The target is a glycosyl transferase from Devosia.

Target sequence: MPLPIFYINLASRPDRRDHVERQLDALGLAGTRIEAVTAADCAGIPGSPLNPGELACSRSHQKIWQLMIEQDIAAALILEDDVLLSEQLPAVLDDPNLLAGVDAIQMETRQTSAMVGRLVPSTAVGIGRGRLMSSSMGAAAYVMTKAFAKRLVVHPRADMLSPDMLLFGRPGSLFYQASIFQSVPALAIQLDQTSDGRRGPGRSDLDEHRALFASPETSRREPRWRRASRHWAHHLRLIATFAASGELWGARQYRLPLADDLQRLL

Starting nanobody, numbered sequentially along the chain: QVQLVESGGGLVQPGGSLRLSCAASRSDLRFKLAGWYRQAPGKERESVASHLGDGTTGYADSVKGRFTISRDNAKNTVYLQMNSLKPEDTAVYYCTTFTIRSGKDSWGQGTQVTVSS

Folding the sequences together gives this model.
């Protein structure tokens, strides 16, 4: 059975709907549109440090996680509507071992570095994945299981962190607690990361909201010893979590590469 | 629109217990995410516990092992059993549910819990 594909789209953005639908059609894939939660829907919700646009993004992902649970969908690929997908994606999705031992797979990169464990090759040539061991931000393309979705919808910080911080960032800390993998190379990138995409449908309403509330880490100066303590705690937890299983063997720091076809579009 | 009514709050000494109830009307909670938030004076509202219709639960670290969320579908009611209460647990406790179709929360009016010697 083909892996279900969901994409998040605002009704006010038919240009982004057209963008993602054309890509999926060209790849021979079919996606189900999920109407995004709007910033207006989230206005006045108390108790979150997220601005209404960020909370709307979080709630849009939570909406899909709850849908997977309610409709008994064992796993899905989840997309935002401003993503650019590699032509190699269908072959990766057809890998019969795609979900073996997996809670989630980060398919995207924001072209940053991350610590990734020993790569396990896909049946798709030149593609592998490894355990994510540090932040790999972005939530525009990922695979997730229903079992993991259940953990996320009850997570006490689900409304406190953006989806990428929760899923793939150190603030969420889920890569210590769950089998979260990073695709290497990445098979997706947001349009705002490409020069052509910044001038068209790649503009993100969330980016505008983030600019208005930029620098949450600069809202309070933190002493050096507290930052150093978190750095050492991260290293100790990394060792404690992964050393006994042998997952640190072959782990390396990557400047996360893109699939060749996506790299050419930068 | 779901109506949520919290009850069971009150004054209790440290180490004591309380059981909060959240009764829902006008909608069936059976398949919905339901939860408890709390807000102490001068602090932001925070998630305490969540319950998904299949029995899956999540807890804030500050309450793990002390608080238990549960659900009675026949009574359309969600409970929060609070044991080993500390002064830090003093807050107004709110019941909430997330509605997938609208993307909006429903909230009760809150019930006060005060832990004081």
């Amino acid at each position: 059975m083909p892996l279900p594909i969901f994409y998040i789209n605002l009704a006010s953005r038919p240009d982004r709907r057209d963008h993602v639908e054309r890509q999926l059609d060209a790849l021979g894939l079919a996606g189900t549109r999920i109407e995004a939660v709007t910033a207006a829907d989230c206005a006045g919700i108390p108790g979150s440090p997220l601005n209404p646009g960020e909370l709307a993004c979080s709630r849009s992902h939570q909406k899909i996680w709850q849908l997977m649970i309610e409709q008994d969908i064992a796993a899905a690929l989840i997309l935002e509507d401003d993503v650019l997908l590699s032509e190699q994606l269908p072959a990766v999705l057809d890998d019969p071992n795609l979900l073996a031992g997996v809670d989630a797979i980060q398919m995207e990169t924001r072209q940053t570095s991350a610590m990734v464990g020993r790569l396990v090759p896909s049946t798709a040539v030149g593609i592998g994945r490894g355990r994510l061991m540090s932040s790999s931000m972005g939530a525009a393309a990922y695979v997730m299981t229903k079992a993991f979705a259940k953990r996320l919808v009850v997570h006490p910080r689900a409304d406190m962190l953006s989806p990428d911080m929760l899923l793939f960032g150190r603030p969420g800390s889920l890569f210590y607690q769950a089998s979260i993998f990073q695709s290497v190379p990445a098979l997706a990138i947001q349009l705002d990361q490409t020069s052509d995409g910044r001038r068209g449908p790649g503009r993100s309403d969330l980016d505008e909201h983030r600019a208005l509330f930029a620098s949450p880490e600069t809202s309070r100066r933190e002493p050096r010893w507290r930052r150093a303590s978190r750095h050492w705690a991260h290293h100790l937890r990394l060792i404690a979590t992964f050393a006994a299983s042998g997952e640190l063997w072959g782990a390396r720091q990557y400047r996360l590469p893109l699939a060749d076809d996506l790299q050419r579009l930068l | 629109q779901v109506q949520l009514v919290e009850s069971g709050g009150g004054l209790v000494q440290p180490g004591g217990s309380l059981r909060l109830s959240c009764a829902a009307s006008r909608s069936d909670l059976r398949f919905k995410l339901a939860g408890w938030y709390r807000q102490a004076p001068g602090k932001e509202r925070e998630s305490v516990a969540s319950h998904l219709g299949d029995g899956t639960t999540g807890y804030a670290d500050s309450v793990k092992g002390r608080f238990t969320i549960s659900r009675d579908n026949a009574k359309n009611t969600v409970y929060l059993q609070m044991n080993s209460l500390k002064p830090e647990d003093t807050a107004v406790y709110y019941c909430t549910t997330f509605t997938i179709r609208s993307g909006k929360d429903s909230w009760g009016q809150g019930t006060q819990v005060t832990v004081s010697s």

All structures and binding changes described here are computational predictions, not observations.

## Positions 31 and 105

Relative to the starting design, F to K at position 31 with D to T at position 105 is predicted to bind better, and this mutant becomes the parent. In CDR3, D105 forms a salt bridge with target R59 but lies near target D159. T105 hydrogen-bonds to R59, plausibly avoiding that repulsion. Position 31, in CDR1, only grazes target E70 before and after. Neither substitution can be credited alone.

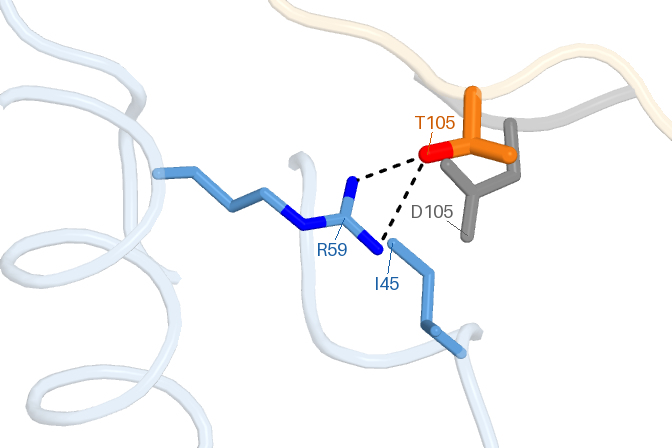
D to T at position 105 beside target I45 and R59, with the old side chain gray, the new one orange and target residues blue. Here and below, any dashes link polar atoms that lie close in one sampled model; a bond that most other predictions lack is treated as absent in the text.

## Position 58

In this binder, G to V at position 58 sharply reduces predicted binding, so the parent stays. G58, in CDR2, just brushes target V154, and the mutant has no reliable pose. A branched side chain may not fit here.

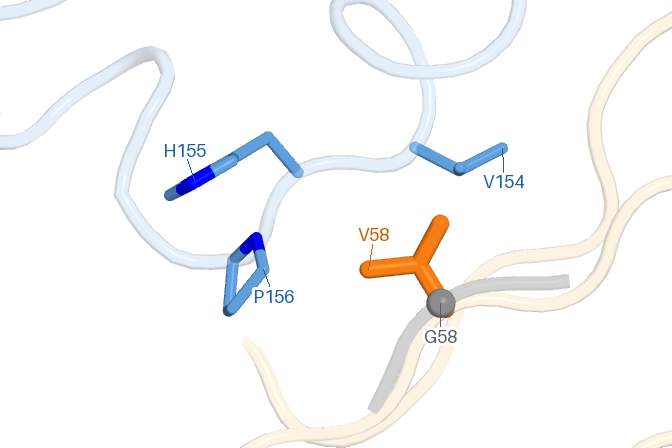
G to V at position 58, overlaid on the parent's pose, with target V154, H155 and P156.

## Position 58 again

The mutant with G to A at position 58 also shows much weaker predicted binding and is dropped. Even a methyl group leaves the pose uncertain, suggesting that the site needs glycine's small size or backbone freedom.

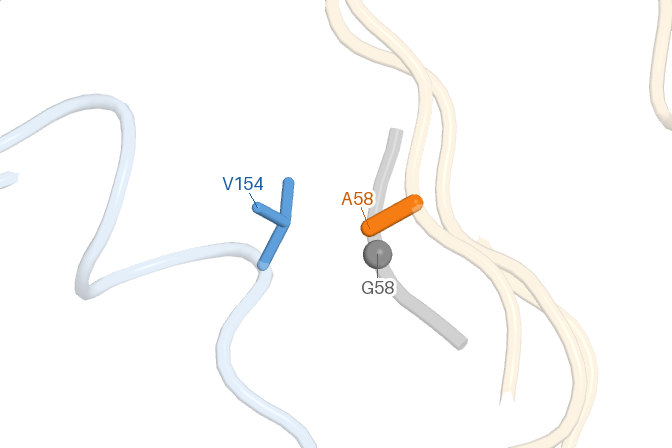
G to A at position 58, with target V154.

## Positions 58 and 103

Relative to the parent, G to V at both positions 58 and 103 is predicted to bind far worse, and the parent stays. G103, in CDR3, lightly touches target V37, R59 and K63. No dependable pose emerges, but V58 alone has that effect, so little is learned about position 103.

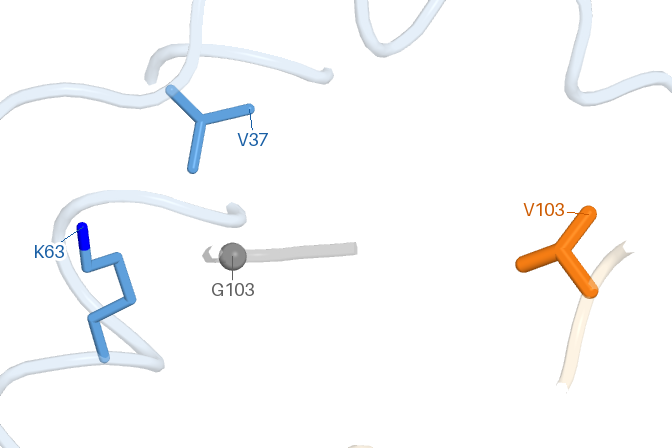
G to V at position 103, overlaid on the parent's pose, with target V37 and K63.

## Positions 33, 54 and 105

Combining L to F at position 33, D to Q at position 54 and T to S at position 105 greatly reduces predicted binding, and none is kept. In the parent, L33 (CDR1) rests against target V153, D54 (CDR2) pairs with target K150, and T105 hydrogen-bonds to target R59. The mutant cannot be placed reliably, leaving added bulk, lost charge and a lost methyl group all as possible causes.

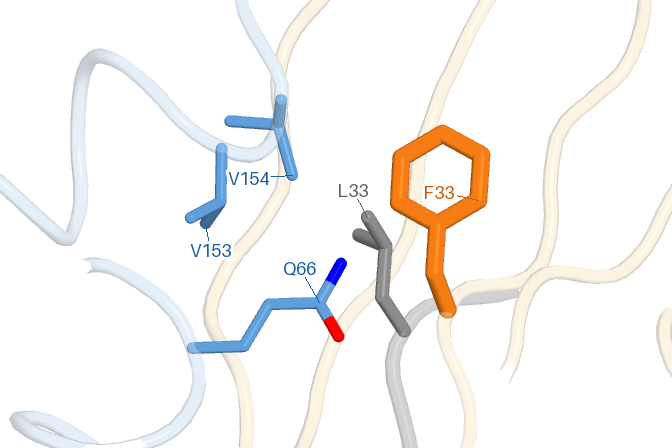
L to F at position 33, with target Q66, V153 and V154.

## Positions 54 and 100

The mutant with D to Y at position 54 and I to A at position 100 shows far weaker predicted binding and is discarded. It gives up the charge that pairs with target K150 and most of the CDR3 side chain lying against target Q66 and E70. With the pose uncertain, either loss could be responsible.

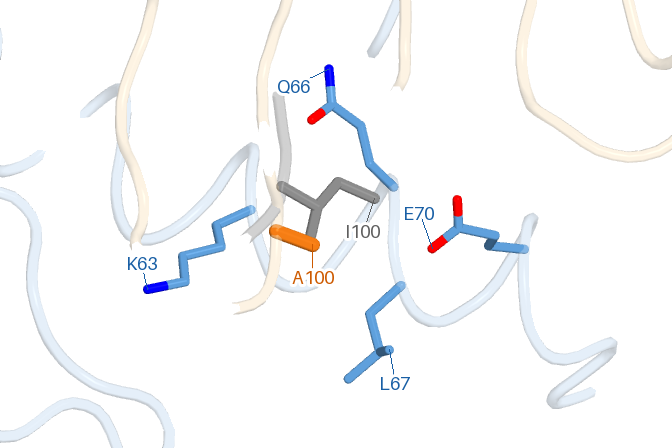
I to A at position 100, with target K63, Q66, L67 and E70.

## Position 100

Relative to the parent, I to Y at position 100 is predicted to bind better and is carried forward. Where isoleucine reaches target Q66 and E70, tyrosine also covers K63 and L67 and hydrogen-bonds to E70. Binder R101 gains a salt bridge with E70 too. A broad ring with a polar tip appears to suit this helix face, which mixes nonpolar surface with charged groups.

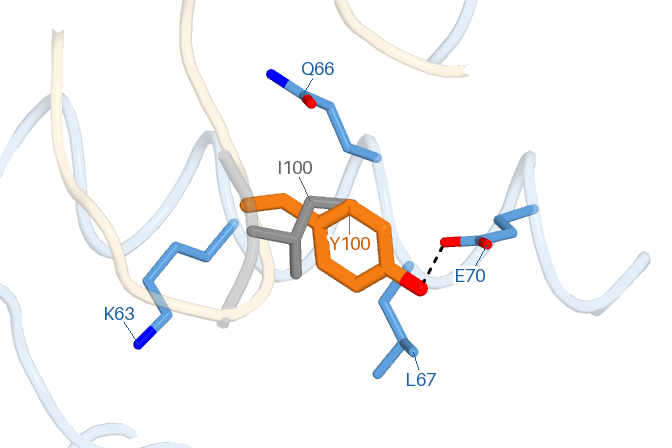
I to Y at position 100, with target K63, Q66, L67 and E70.

## Position 32

In this binder, K to Y at position 32 boosts predicted binding, giving a new parent. Neither side chain at this CDR1 position holds a steady contact with the target, so the contacts do not explain the gain.

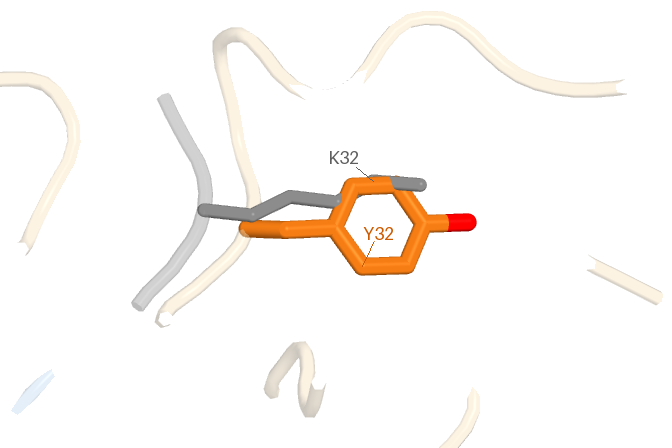
K to Y at position 32, with no target residue close enough to draw.

## Positions 33, 100 and 105

The mutant with L to I at position 33, Y to I at position 100 and T to N at position 105 shows much weaker predicted binding and is not kept. I33 retains target V153 and adds Q66. I100 loses target K63, L67 and the hydrogen bond to E70, while N105 still bonds to target R59 but leaves I45. Other contacts shift in both directions. Undoing the favorable tyrosine probably contributes, though its share is not isolated.

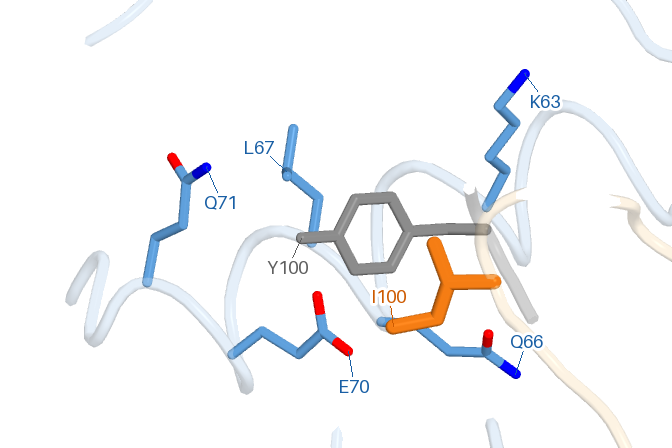
Y to I at position 100, with target K63, Q66, L67, E70 and Q71.

## Positions 59 and 98

Relative to the parent, Y to F at position 59 with F to A at position 98 is predicted to bind far worse, so the parent stays. Binder Y59 (CDR2) only skims target P156, whereas F98 (CDR3) lies against target R59, Q62 and K63. The mutant has no trustworthy pose. Losing the ring at 98 is the likelier cause, but both changes remain suspect.

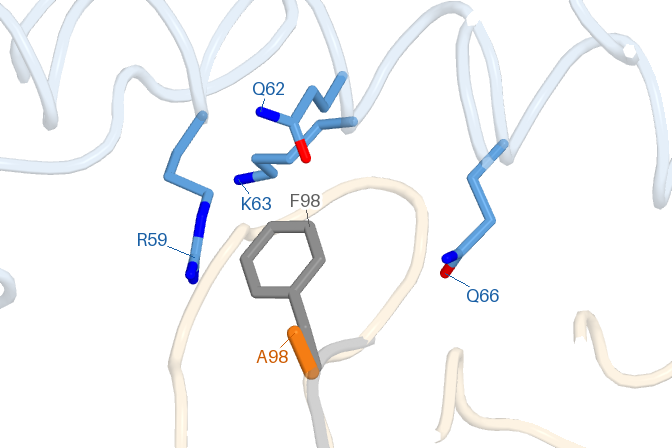
F to A at position 98, overlaid on the parent's pose, with target R59, Q62, K63 and Q66.

## Position 98

In this binder, F to L at position 98 strongly reduces predicted binding and is dropped. Leucine keeps target R59 but loses Q62 and K63. Binder L52 and T105 also lose packing, and new backbone hydrogen bonds involving binder R101 and G103 do not compensate. Hydrophobicity alone seems insufficient: a flat ring probably spans these long target side chains better.

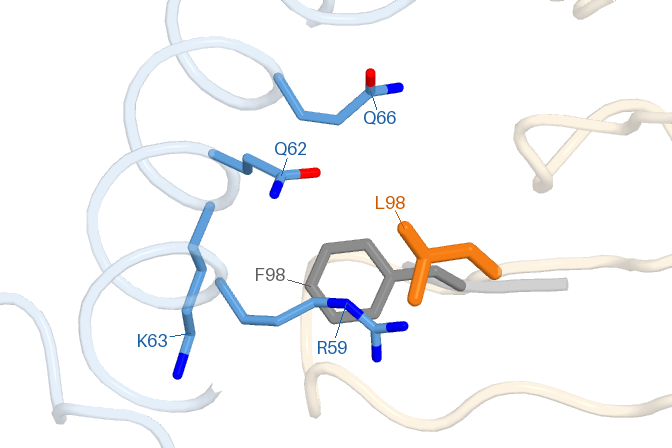
F to L at position 98, with target R59, Q62, K63 and Q66.

## Position 33

The mutant with only L to F at position 33 shows far weaker predicted binding, and leucine stays. Both residues touch target V153, but binder L52 loses its contact with target Q66. The ring may crowd its neighbors, and this substitution could by itself account for the earlier triple mutant containing it.

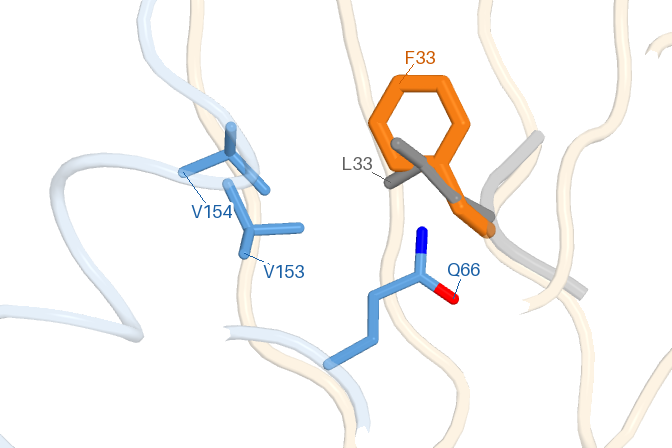
L to F at position 33, with target Q66, V153 and V154.

## Positions 56 and 102

Relative to the parent, T to I at position 56 with S to T at position 102 is predicted to bind better, and both are adopted. Position 56, in CDR2, sits against target K150 and V154 either way, while 102, in CDR3, has no lasting contact. Isoleucine may better match the valine and the lysine's hydrocarbon stem, although it is not tested alone.

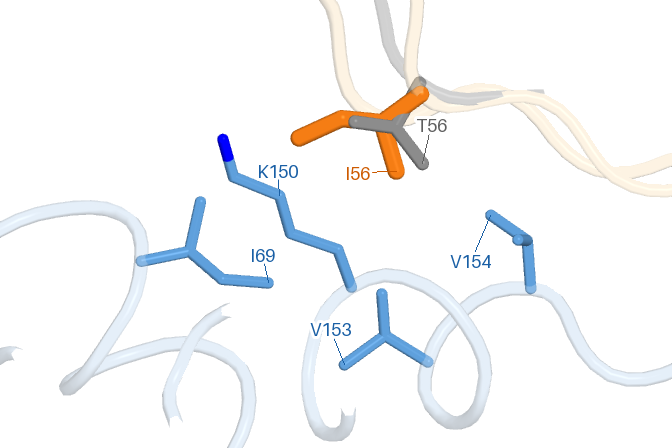
T to I at position 56, with target I69, K150, V153 and V154.

## Positions 28, 34 and 55

Together, D to N at position 28, A to T at position 34 and G to D at position 55 leave predicted binding about the same, and the parent is retained. None of these CDR1 and CDR2 positions engages the target steadily. Binder L52 picks up target V153 without evident benefit.

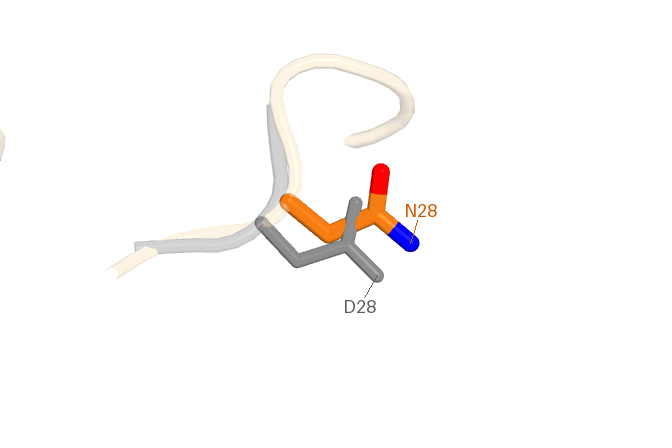
D to N at position 28, with no target residue close enough to draw.

## Positions 29, 53 and 99

The mutant with L to I at position 29, G to S at position 53 and T to N at position 99 shows improved predicted binding and becomes the parent. The new residues, one in each CDR, make no steady target contact. Position 99 loses a faint touch on target Q66, and binder Y100 loses its backbone hydrogen bond to that residue. The contacts leave the gain unexplained.

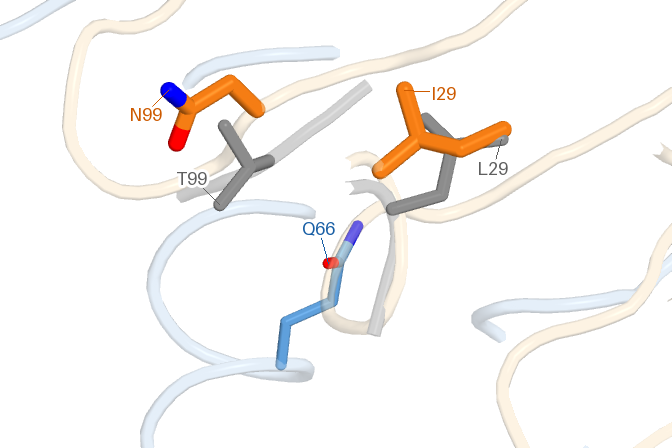
T to N at position 99 and L to I at position 29, with target Q66.

## Position 31

Relative to the parent, K to R at position 31 is predicted to bind about the same, so lysine stays. K31 by now forms a salt bridge with target E70, and arginine preserves it, suggesting that either positive side chain serves.

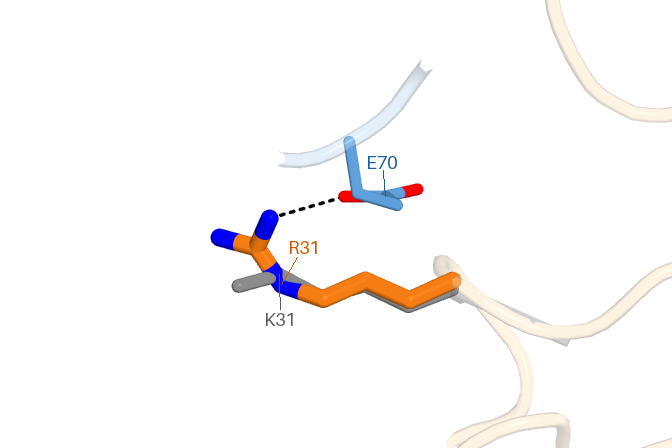
K to R at position 31, with target E70.

## What the predictions favor

The best design carries I29, K31, Y32, S53, I56, N99, Y100, T102 and T105. It has a confidently modelled interface and is predicted to bind far better than the start.

Final sequence: QVQLVESGGGLVQPGGSLRLSCAASRSDIRKYLAGWYRQAPGKERESVASHLSDGITGYADSVKGRFTISRDNAKNTVYLQMNSLKPEDTAVYYCTTFNYRTGKTSWGQGTQVTVSS

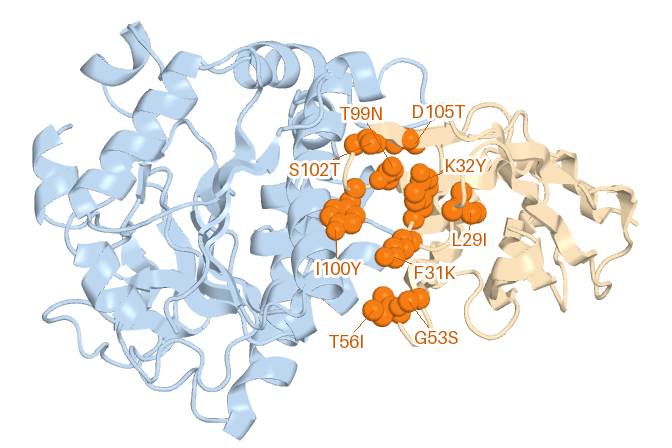
The final complex, with the target pale blue, the binder pale orange and side chains that differ from the start as orange spheres.

The predictions favor aromatic residues in CDR3 against the target helix running from R59 to E70: phenylalanine at 98 over R59 and K63, and tyrosine at 100 over K63, Q66, L67 and E70. Positive binder residues meet the target's acids, with K31 and R101 at E70 and K104 at D41. Neutral T105 offers both a hydrogen bond to target R59 and packing on I45.

In CDR2, the modelled interface uses aliphatic side chains, L52 against target I69 and I56 against K150 and V154, with small S50 also on V154. The framework contributes as well: binder R45 and W107 contact the target's G44 to G47 loop, and binder S47 meets target P156.

The predictions argue against replacing binder G58, putting phenylalanine at 33, or trading the rings at 98 and 100 for aliphatic side chains. D54 is worth keeping provisionally, since it is only ever changed alongside other residues. Y32 and the I29, S53 and N99 group are also favored, although direct contacts do not show why.